Nanobody designs against an HTH luxR-type domain-containing protein

The target is an HTH luxR-type domain-containing protein from Actinomycetes, possibly just one domain of it.

Target sequence: MAPGDGTIAPGVTRRLIAEFAAPGRARRRPDGPGPAVLDALTRREREVLGCLSEGLSNADIARRLEMAEATVKSHVSRLLGKLELRSRVQAAVLGNELGLRGP

Starting nanobody, numbered sequentially along the chain: QVQLVESGGGLVQAGASLRLSCAASGSLSNIKIISAGWYRQAPGKQRELVAAILNPNGSTNYADSVKGRFTISRDRAKNMVYLQMNSLKPEDTAVYYCNFLLLGLYSATESWGQGTQVTVSS

Predicted starting complex, target first:
Amino acid sequence: MAPGDGTIAPGVTRRLIAEFAAPGRARRRPDGPGPAVLDALTRREREVLGCLSEGLSNADIARRLEMAEATVKSHVSRLLGKLELRSRVQAAVLGNELGLRGP
Amino acid sequence: QVQLVESGGGLVQAGASLRLSCAASGSLSNIKIISAGWYRQAPGKQRELVAAILNPNGSTNYADSVKGRFTISRDRAKNMVYLQMNSLKPEDTAVYYCNFLLLGLYSATESWGQGTQVTVSS
């Protein structure tokens, strides 16, 4: 059974994401078209996922994308549901593998 | 470690059908399959996406050249992905590779199969 992903403090989450964003990891994607998940996400969903990959809080995402924090919460919730992810940490890990960054 | 094995390739006449299968094996504990896809590479060409499926909800995406002829599907319980290829044309001749995007607790990786040859003669 996986540990409870939701028990990780926000500051710890950002540091873990920074470790996963190390240059070596980003440079290992194969040549050619990206994974199908990119085609399944809207532009706005990819932007939110990119911000999550940077370890941004909902408040930080709200400022970065110029939207209400409640709207950010809705986007994050829908993104997690769409991909059946258990936590923001899993979303951030996925976003880093996909090479996504916030605008 | 997850390993992917393709099967179902072969030599067929134009207009025929083939069904490719891709099986994931190995430990999948604490690993989520996010998406799966089929790619192909013809001699002298770059590998191209043929079809993809988002594993949780079954959403699909196809290359324009195969729309209406090919259908991707998956069996989540068996960790299988399939490609039904109908109305095959000589230009569909290629090595077909399956691909899974895998998500663990703190890692995400793509896994690729070894490929299966599909040859369509006129």

None of these binders has been made or tested; all structures and binding effects are predictions.

1. Q: Assume A52Y is introduced into the starting binder's CDR2. Is binding predicted to drop? A: Yes, it is, so the start remains the running best. Binder A52 rests against the target's helical A36, whereas the tyrosine design cannot be placed on the target reliably. A spot that suits a methyl group probably lacks room for an aromatic ring.

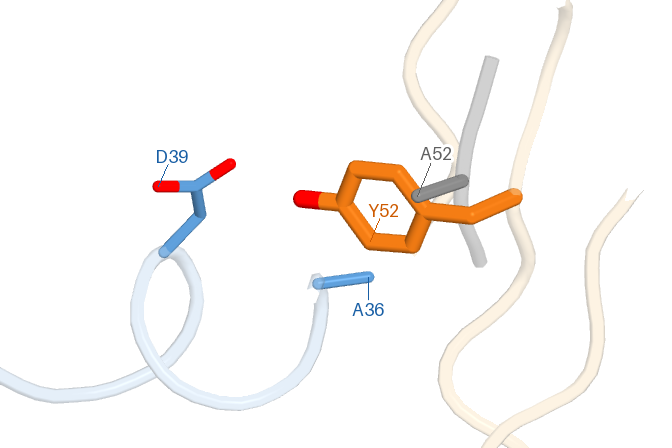
A52Y beside target A36 and D39, with the old side chain gray, the new one orange and target residues blue. Here and below, any dashes link polar atoms that lie close in one sampled model; the text follows the consensus of the predictions, so the two can differ.

2. Q: Is predicted binding increased, decreased or unchanged by L103P/Y106T in CDR3? A: Greatly decreased, and the pair is dropped. Binder L103 lies against target Q90 and V93, and binder Y106 against target F20. With both replaced, no dependable binding mode emerges. Both replacements remove nonpolar surface, and proline also constrains the loop, but their shares of the loss cannot be separated.

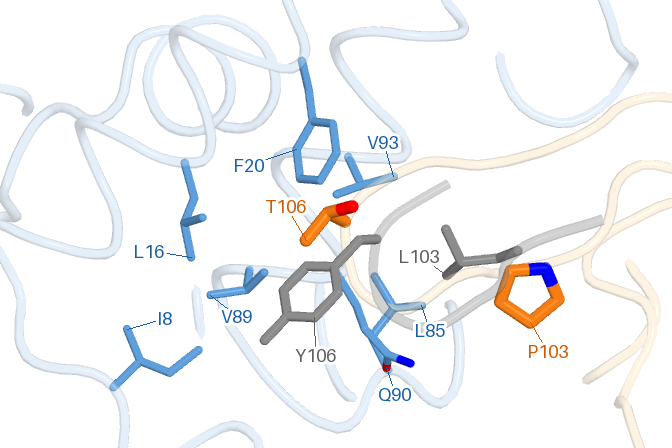
L103P/Y106T laid onto the earlier pose, near target F20, V89, Q90 and V93.

3. Q: Can N30D/P56H, in CDR1 and CDR2, be regarded as beneficial for predicted binding? A: No, it is detrimental and is not kept. Binder N30 has no lasting contact with the target, while binder P56 sits against target L83 and E84. The new design's placement is uncertain. Histidine may be too bulky there, though the added negative charge at 30 could also matter.

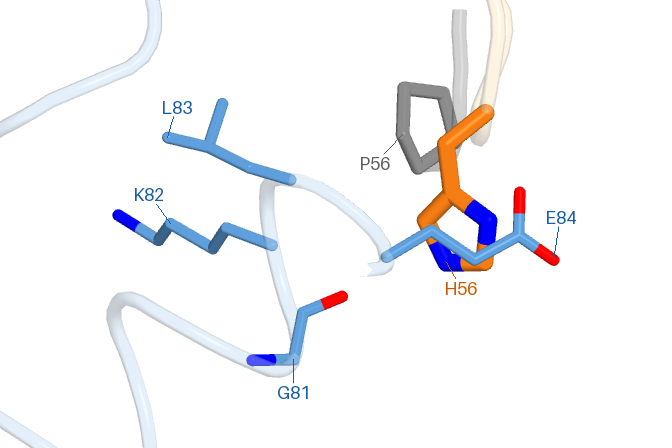
P56H beside target K82, L83 and E84.

4. Q: What is S35G, in CDR1, predicted to do to the interaction? A: Nothing notable, so the start stays. Binder S35 only grazes target A36 and V37, and glycine still grazes V37. Nearby, binder Y39 gains a hydrogen bond to the target's A36 backbone, and binder L49 moves from target P33 to D39. The serine seems to contribute little in this arrangement.

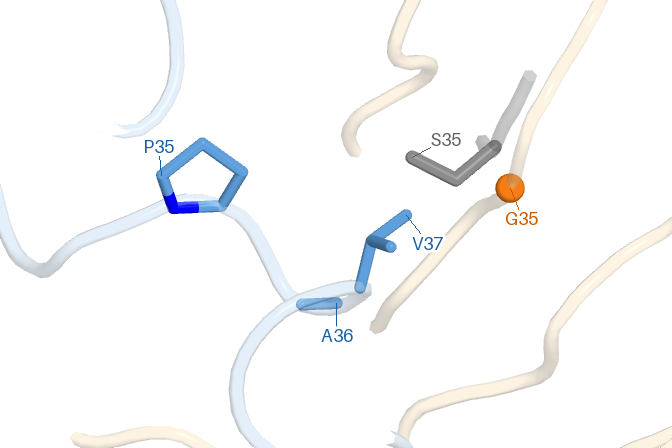
S35G near target P35, A36 and V37.

5. Q: Suppose CDR3 receives E110T. Is binding predicted to weaken? A: No, it is predicted to rise, and this becomes the running best. Binder E110 only brushes target R29, P35 and E97, whereas threonine hydrogen-bonds to E97 through both side chain and backbone. A neutral hydroxyl plausibly suits this acidic neighbor better than another negative charge. The binder also repositions: its S35 now lies against target P33 and bonds to that backbone, while its Y39 trades a backbone bond with target G34 for one with G32.

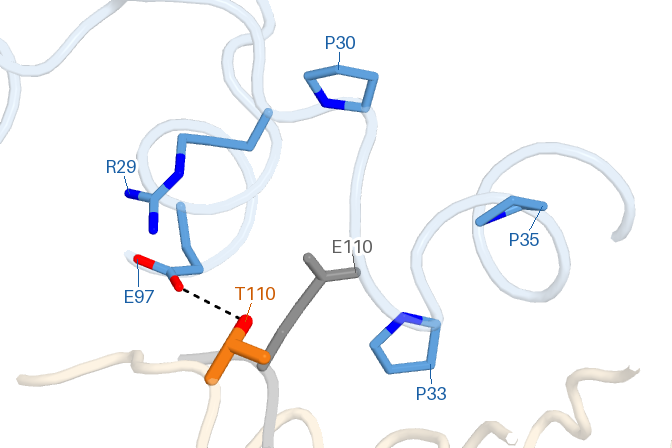
E110T among target R29, P33, P35 and E97.

6. Q: Does P56A/Y106L increase predicted binding, decrease it or leave it unchanged? A: It increases it, and both replacements join E110T in the running best. In CDR2, alanine keeps the proline's contact with target E84 but loses L83. In CDR3, Y106 had come to rest on target V89, while leucine merely skims V93. Binder I34 gains target L94, and binder W112 gains target G32. The benefit may come from this resettling, and neither replacement can take sole credit.

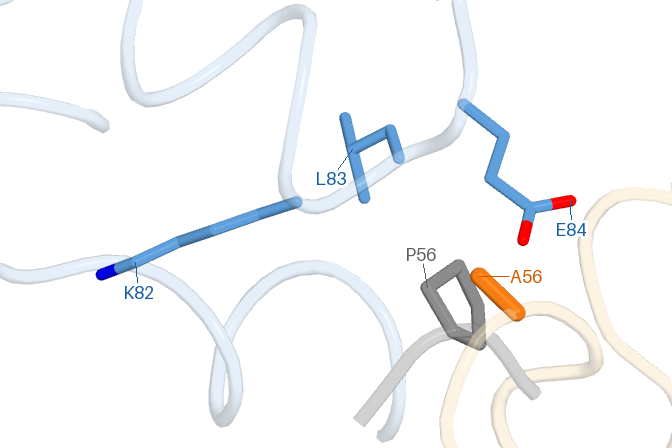
P56A next to target K82, L83 and E84.

7. Q: Can L101V, in CDR3, be expected to help engage the target? A: No, predicted binding falls sharply, and leucine stays. Binder L101 spans target P33 and L94, while the shorter valine meets V37 instead. The binder shifts, its S35 moves from target P33 to V37, and its Y39 loses the bond to target G32. Leucine's reach seems to support the arrangement this design relies on.

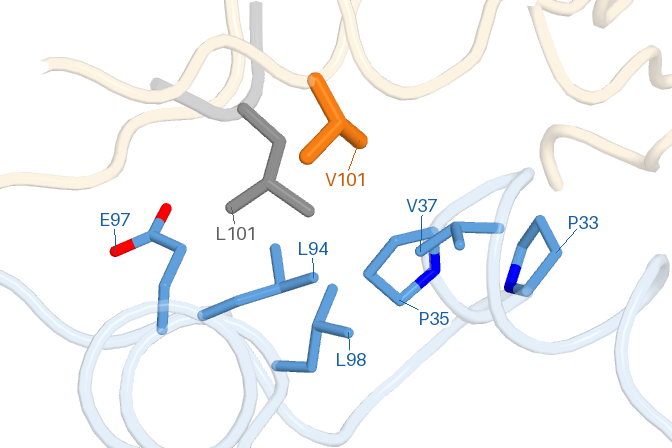
L101V among target P33, V37 and L94.

8. Q: How is N57V, in CDR2, predicted to affect the interaction? A: It loosens it and is set aside. Binder N57 has no regular partner, and valine does find one in target K82. However, the binder moves, losing the backbone hydrogen bonds from its S35 to target P33 and its Y39 to target G32. The new contacts apparently do not repay those losses.

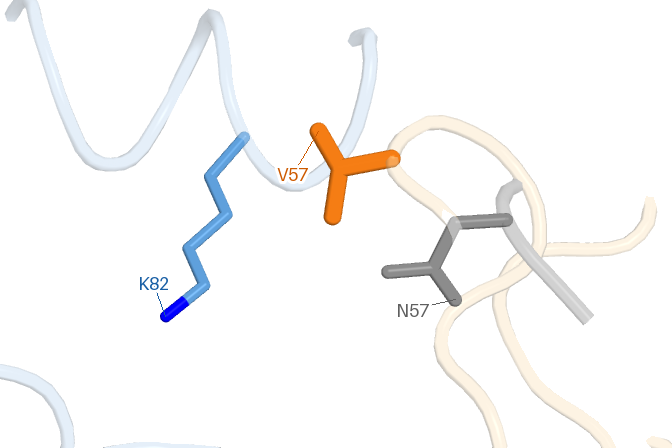
N57V beside target K82.

9. Q: Assume A56L is introduced in CDR2. Is binding predicted to drop? A: Yes, and alanine is retained. Leucine touches target E84 just as alanine does, adding no partner. Elsewhere, binder I34 loses target L94 and binder L103 loses target V93, although binder G104 gains a bond to target Q90. Extra bulk beside the target's E84 loop may disturb the nonpolar fit farther away.

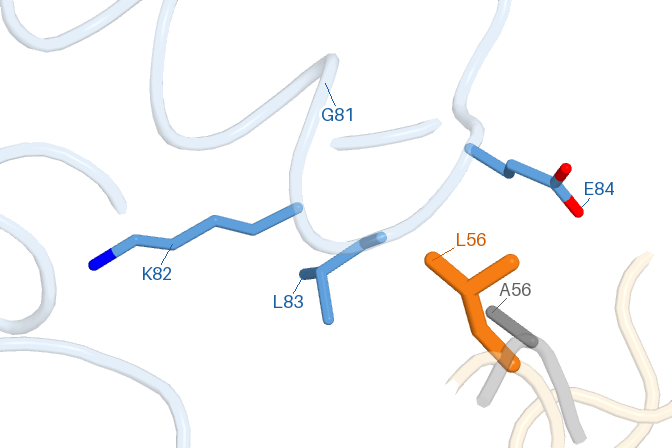
A56L beside target K82, L83 and E84.

10. Q: How should the predicted effect of L106I, in CDR3, be classified? A: Binding is about unchanged, and the running best keeps leucine. Both side chains make only glancing contact with target V93. They share size and nonpolar character, and their different branching probably matters little at the edge of the interface.

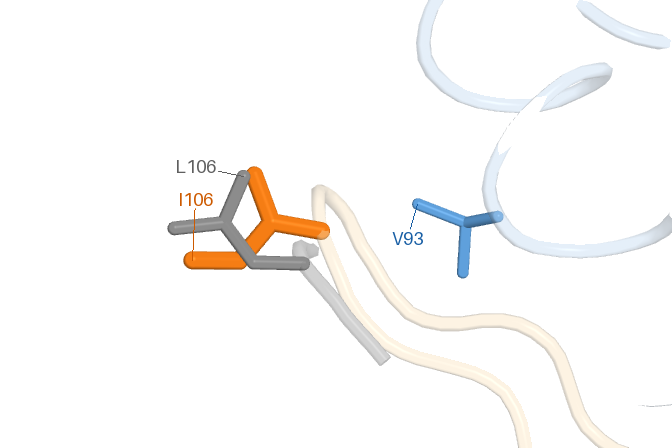
L106I near target V93.

11. Q: Is A108S, in CDR3, predicted to be beneficial? A: No, it is detrimental, so alanine stays. Both residues sit against the target's helical V93 and E97, so the contacts alone do not explain the loss. One possibility is that the hydroxyl is partly buried beside valine without gaining a hydrogen bond.

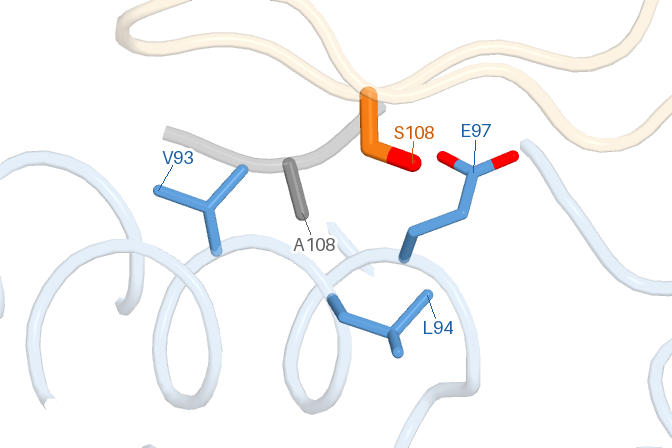
A108S against target V93, L94 and E97.

12. Q: What does L102F, in CDR3, do to the modelled interaction? A: It loosens it and is discarded. Neither leucine nor phenylalanine holds a contact with the target, but binder W112 loses its touch on target G32. The cause is unclear; the ring might act indirectly by altering the loop's shape.

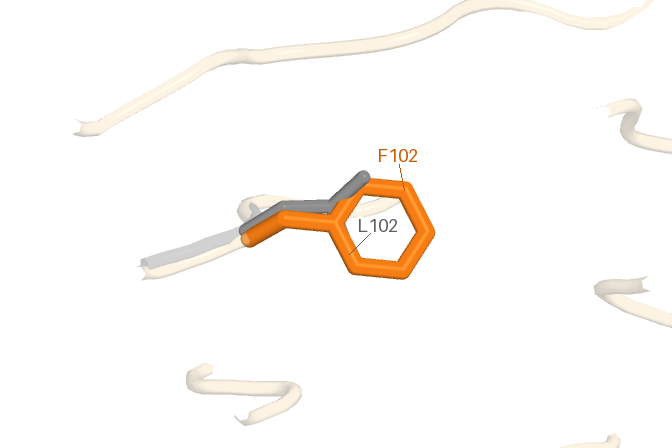
L102F with the old binder laid onto the new pose, and no target residue close enough to draw.

13. Q: If CDR3 takes L101V/T109S, is binding predicted to fall? A: Yes, it is, and neither replacement is kept. Valine again exchanges target P33 and L94 for V37, while binder position 109 just brushes target E97 either way. The binder slides, and its S35 and Y39 lose their bonds to target P33 and G32. The resemblance to design 7 points to the valine, although T109S is never tried alone.

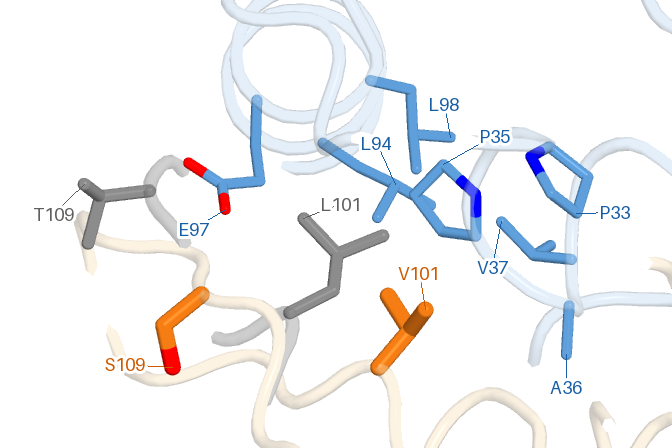
L101V/T109S near target P33, V37, L94 and E97.

14. Q: Is predicted binding increased, decreased or unchanged by K32G/S35G in CDR1? A: Greatly decreased, so the running best stands. Binder K32 hydrogen-bonds to the target's E84 backbone, and binder S35 to the P33 backbone. Both bonds vanish, leaving only a faint touch from binder G35 on target V37. Two glycines may also slacken the loop. S35G was harmless in design 4, but that serine had no such bond, so K32G cannot be blamed alone.

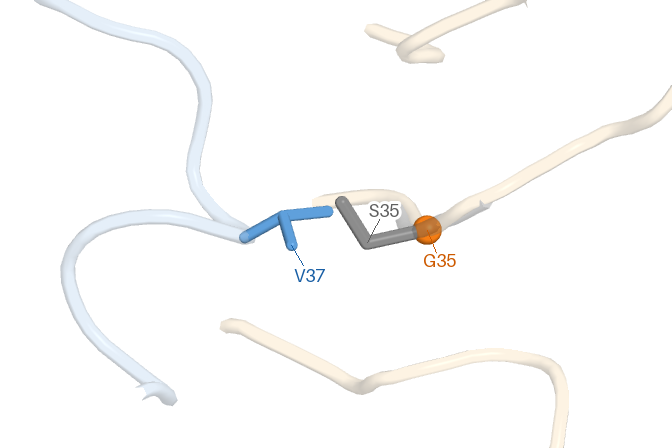
S35G near target V37, with the old binder laid onto the new pose.

15. Q: Can L103N, in CDR3, be regarded as favorable for predicted binding? A: No, it is detrimental, and leucine is retained. Binder L103 nestles against target Q90 and V93, whereas asparagine makes only light contact with those two, L85 and L94. This largely nonpolar patch probably prefers a hydrocarbon side chain to an amide that must shed water.

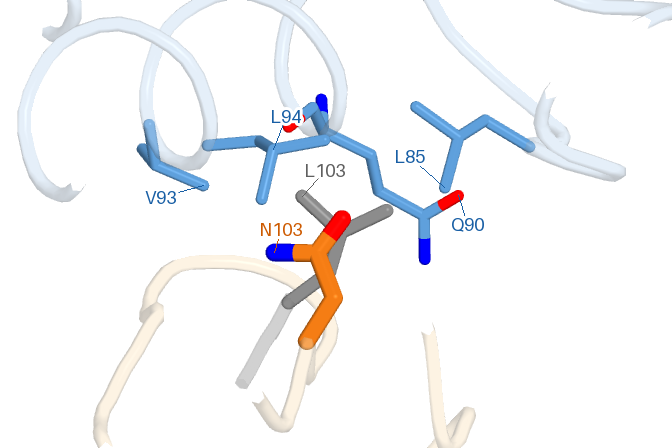
L103N facing target L85, Q90, V93 and L94.

16. Q: What is S35A/A36M, in the binder's CDR1, predicted to do to the interaction? A: It tightens it, and both replacements enter the running best. Binder A35 still lies against target P33 but loses the serine's hydrogen bond, and binder M36 grazes P33 much as alanine did. Binder A56 gains target L83, while binder T110 loses its bonds to target E97. These contacts do not readily explain the gain, which belongs to the pair.

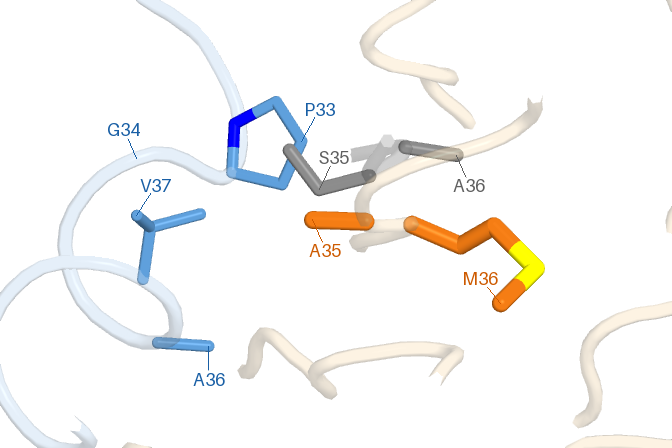
Binder S35A/A36M near target P33, G34, A36 and V37.

17. Q: Suppose the binder receives M36F/A108L. Is binding predicted to drop? A: Yes, steeply, and the pair is rejected. In CDR1, M36 hardly meets target P33, while in CDR3, A108 fits against target V93 and E97. With both enlarged, the binder has no reliable placement. Leucine may crowd the target helix, or phenylalanine may distort the binder itself.

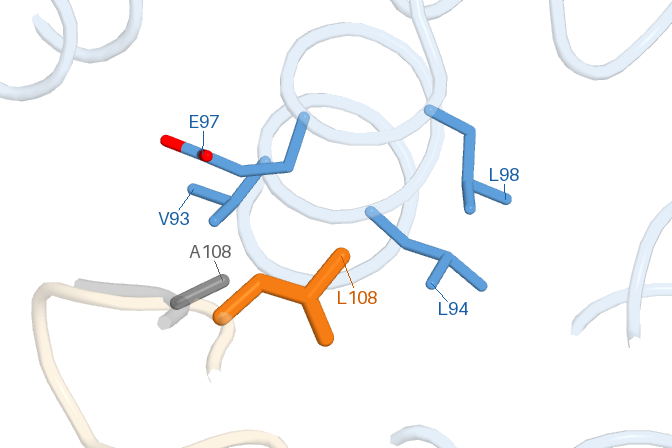
A108L beside target V93, L94, E97 and L98.

18. Q: With A35 and M36 now in the binder, does L101V increase predicted binding, decrease it or leave it unchanged? A: It increases it, and valine is carried forward. Leucine's contacts with target P33 and L94 give way to valine's with P35, A36 and V37. The binder shifts, bringing its I34 onto target V37 and its A35 onto target A36 and V37. The same replacement hurt in designs 7 and 13, which had serine at 35 and alanine at 36. Plausibly the revised CDR1, with no serine bond to lose, offers a nonpolar surface that suits the shifted position.

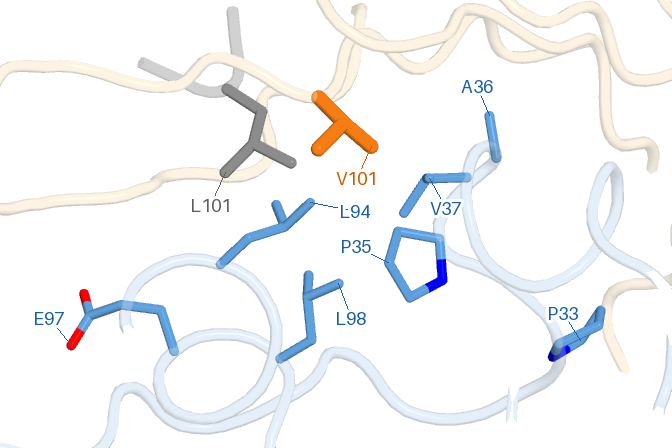
L101V among target P33, P35, A36, V37 and L94.

Design 18 is the best overall, carrying S35A/A36M/P56A/L101V/Y106L/E110T. It is predicted to bind far better than the start, with a confidently modelled interface.

Final sequence: QVQLVESGGGLVQAGASLRLSCAASGSLSNIKIIAMGWYRQAPGKQRELVAAILNANGSTNYADSVKGRFTISRDRAKNMVYLQMNSLKPEDTAVYYCNFVLLGLLSATTSWGQGTQVTVSS

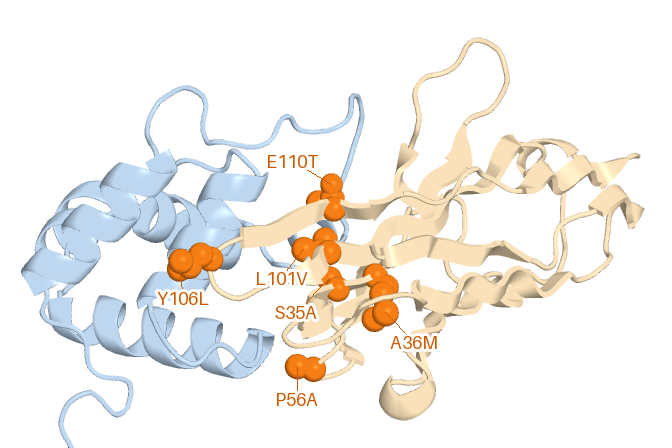
The final complex, with the target pale blue, the binder pale orange and side chains that differ from the start as orange spheres.

What does this target want from a binder? The predictions favor compact nonpolar side chains around target P35, A36 and V37, supplied by binder I34, A35, A52 and V101. Binder L54 extends this surface to target A40, L41, K82 and L83. On the target helix bearing Q90, V93, L94 and E97, they favor leucine at binder 103 and alanine at 108. Neutral threonine is preferred to glutamate at binder 110, and it ends up against target P35.

Polar contacts complete the modelled interface. Binder K32 bonds to the target's E84 backbone and binder R76 forms a salt bridge with E84, beside a small A56. Binder Y39 and N99 bond to the target's A36 backbone, and binder Y39 and N61 to target D39.

The predictions disfavor bulk at binder 52 and 56, valine at 57, phenylalanine at 102, polar replacements at 103 and 108, and glycines at 32 and 35 together. They favor valine at 101 only in the design already carrying A35 and M36, so CDR1 and CDR3 are best judged together.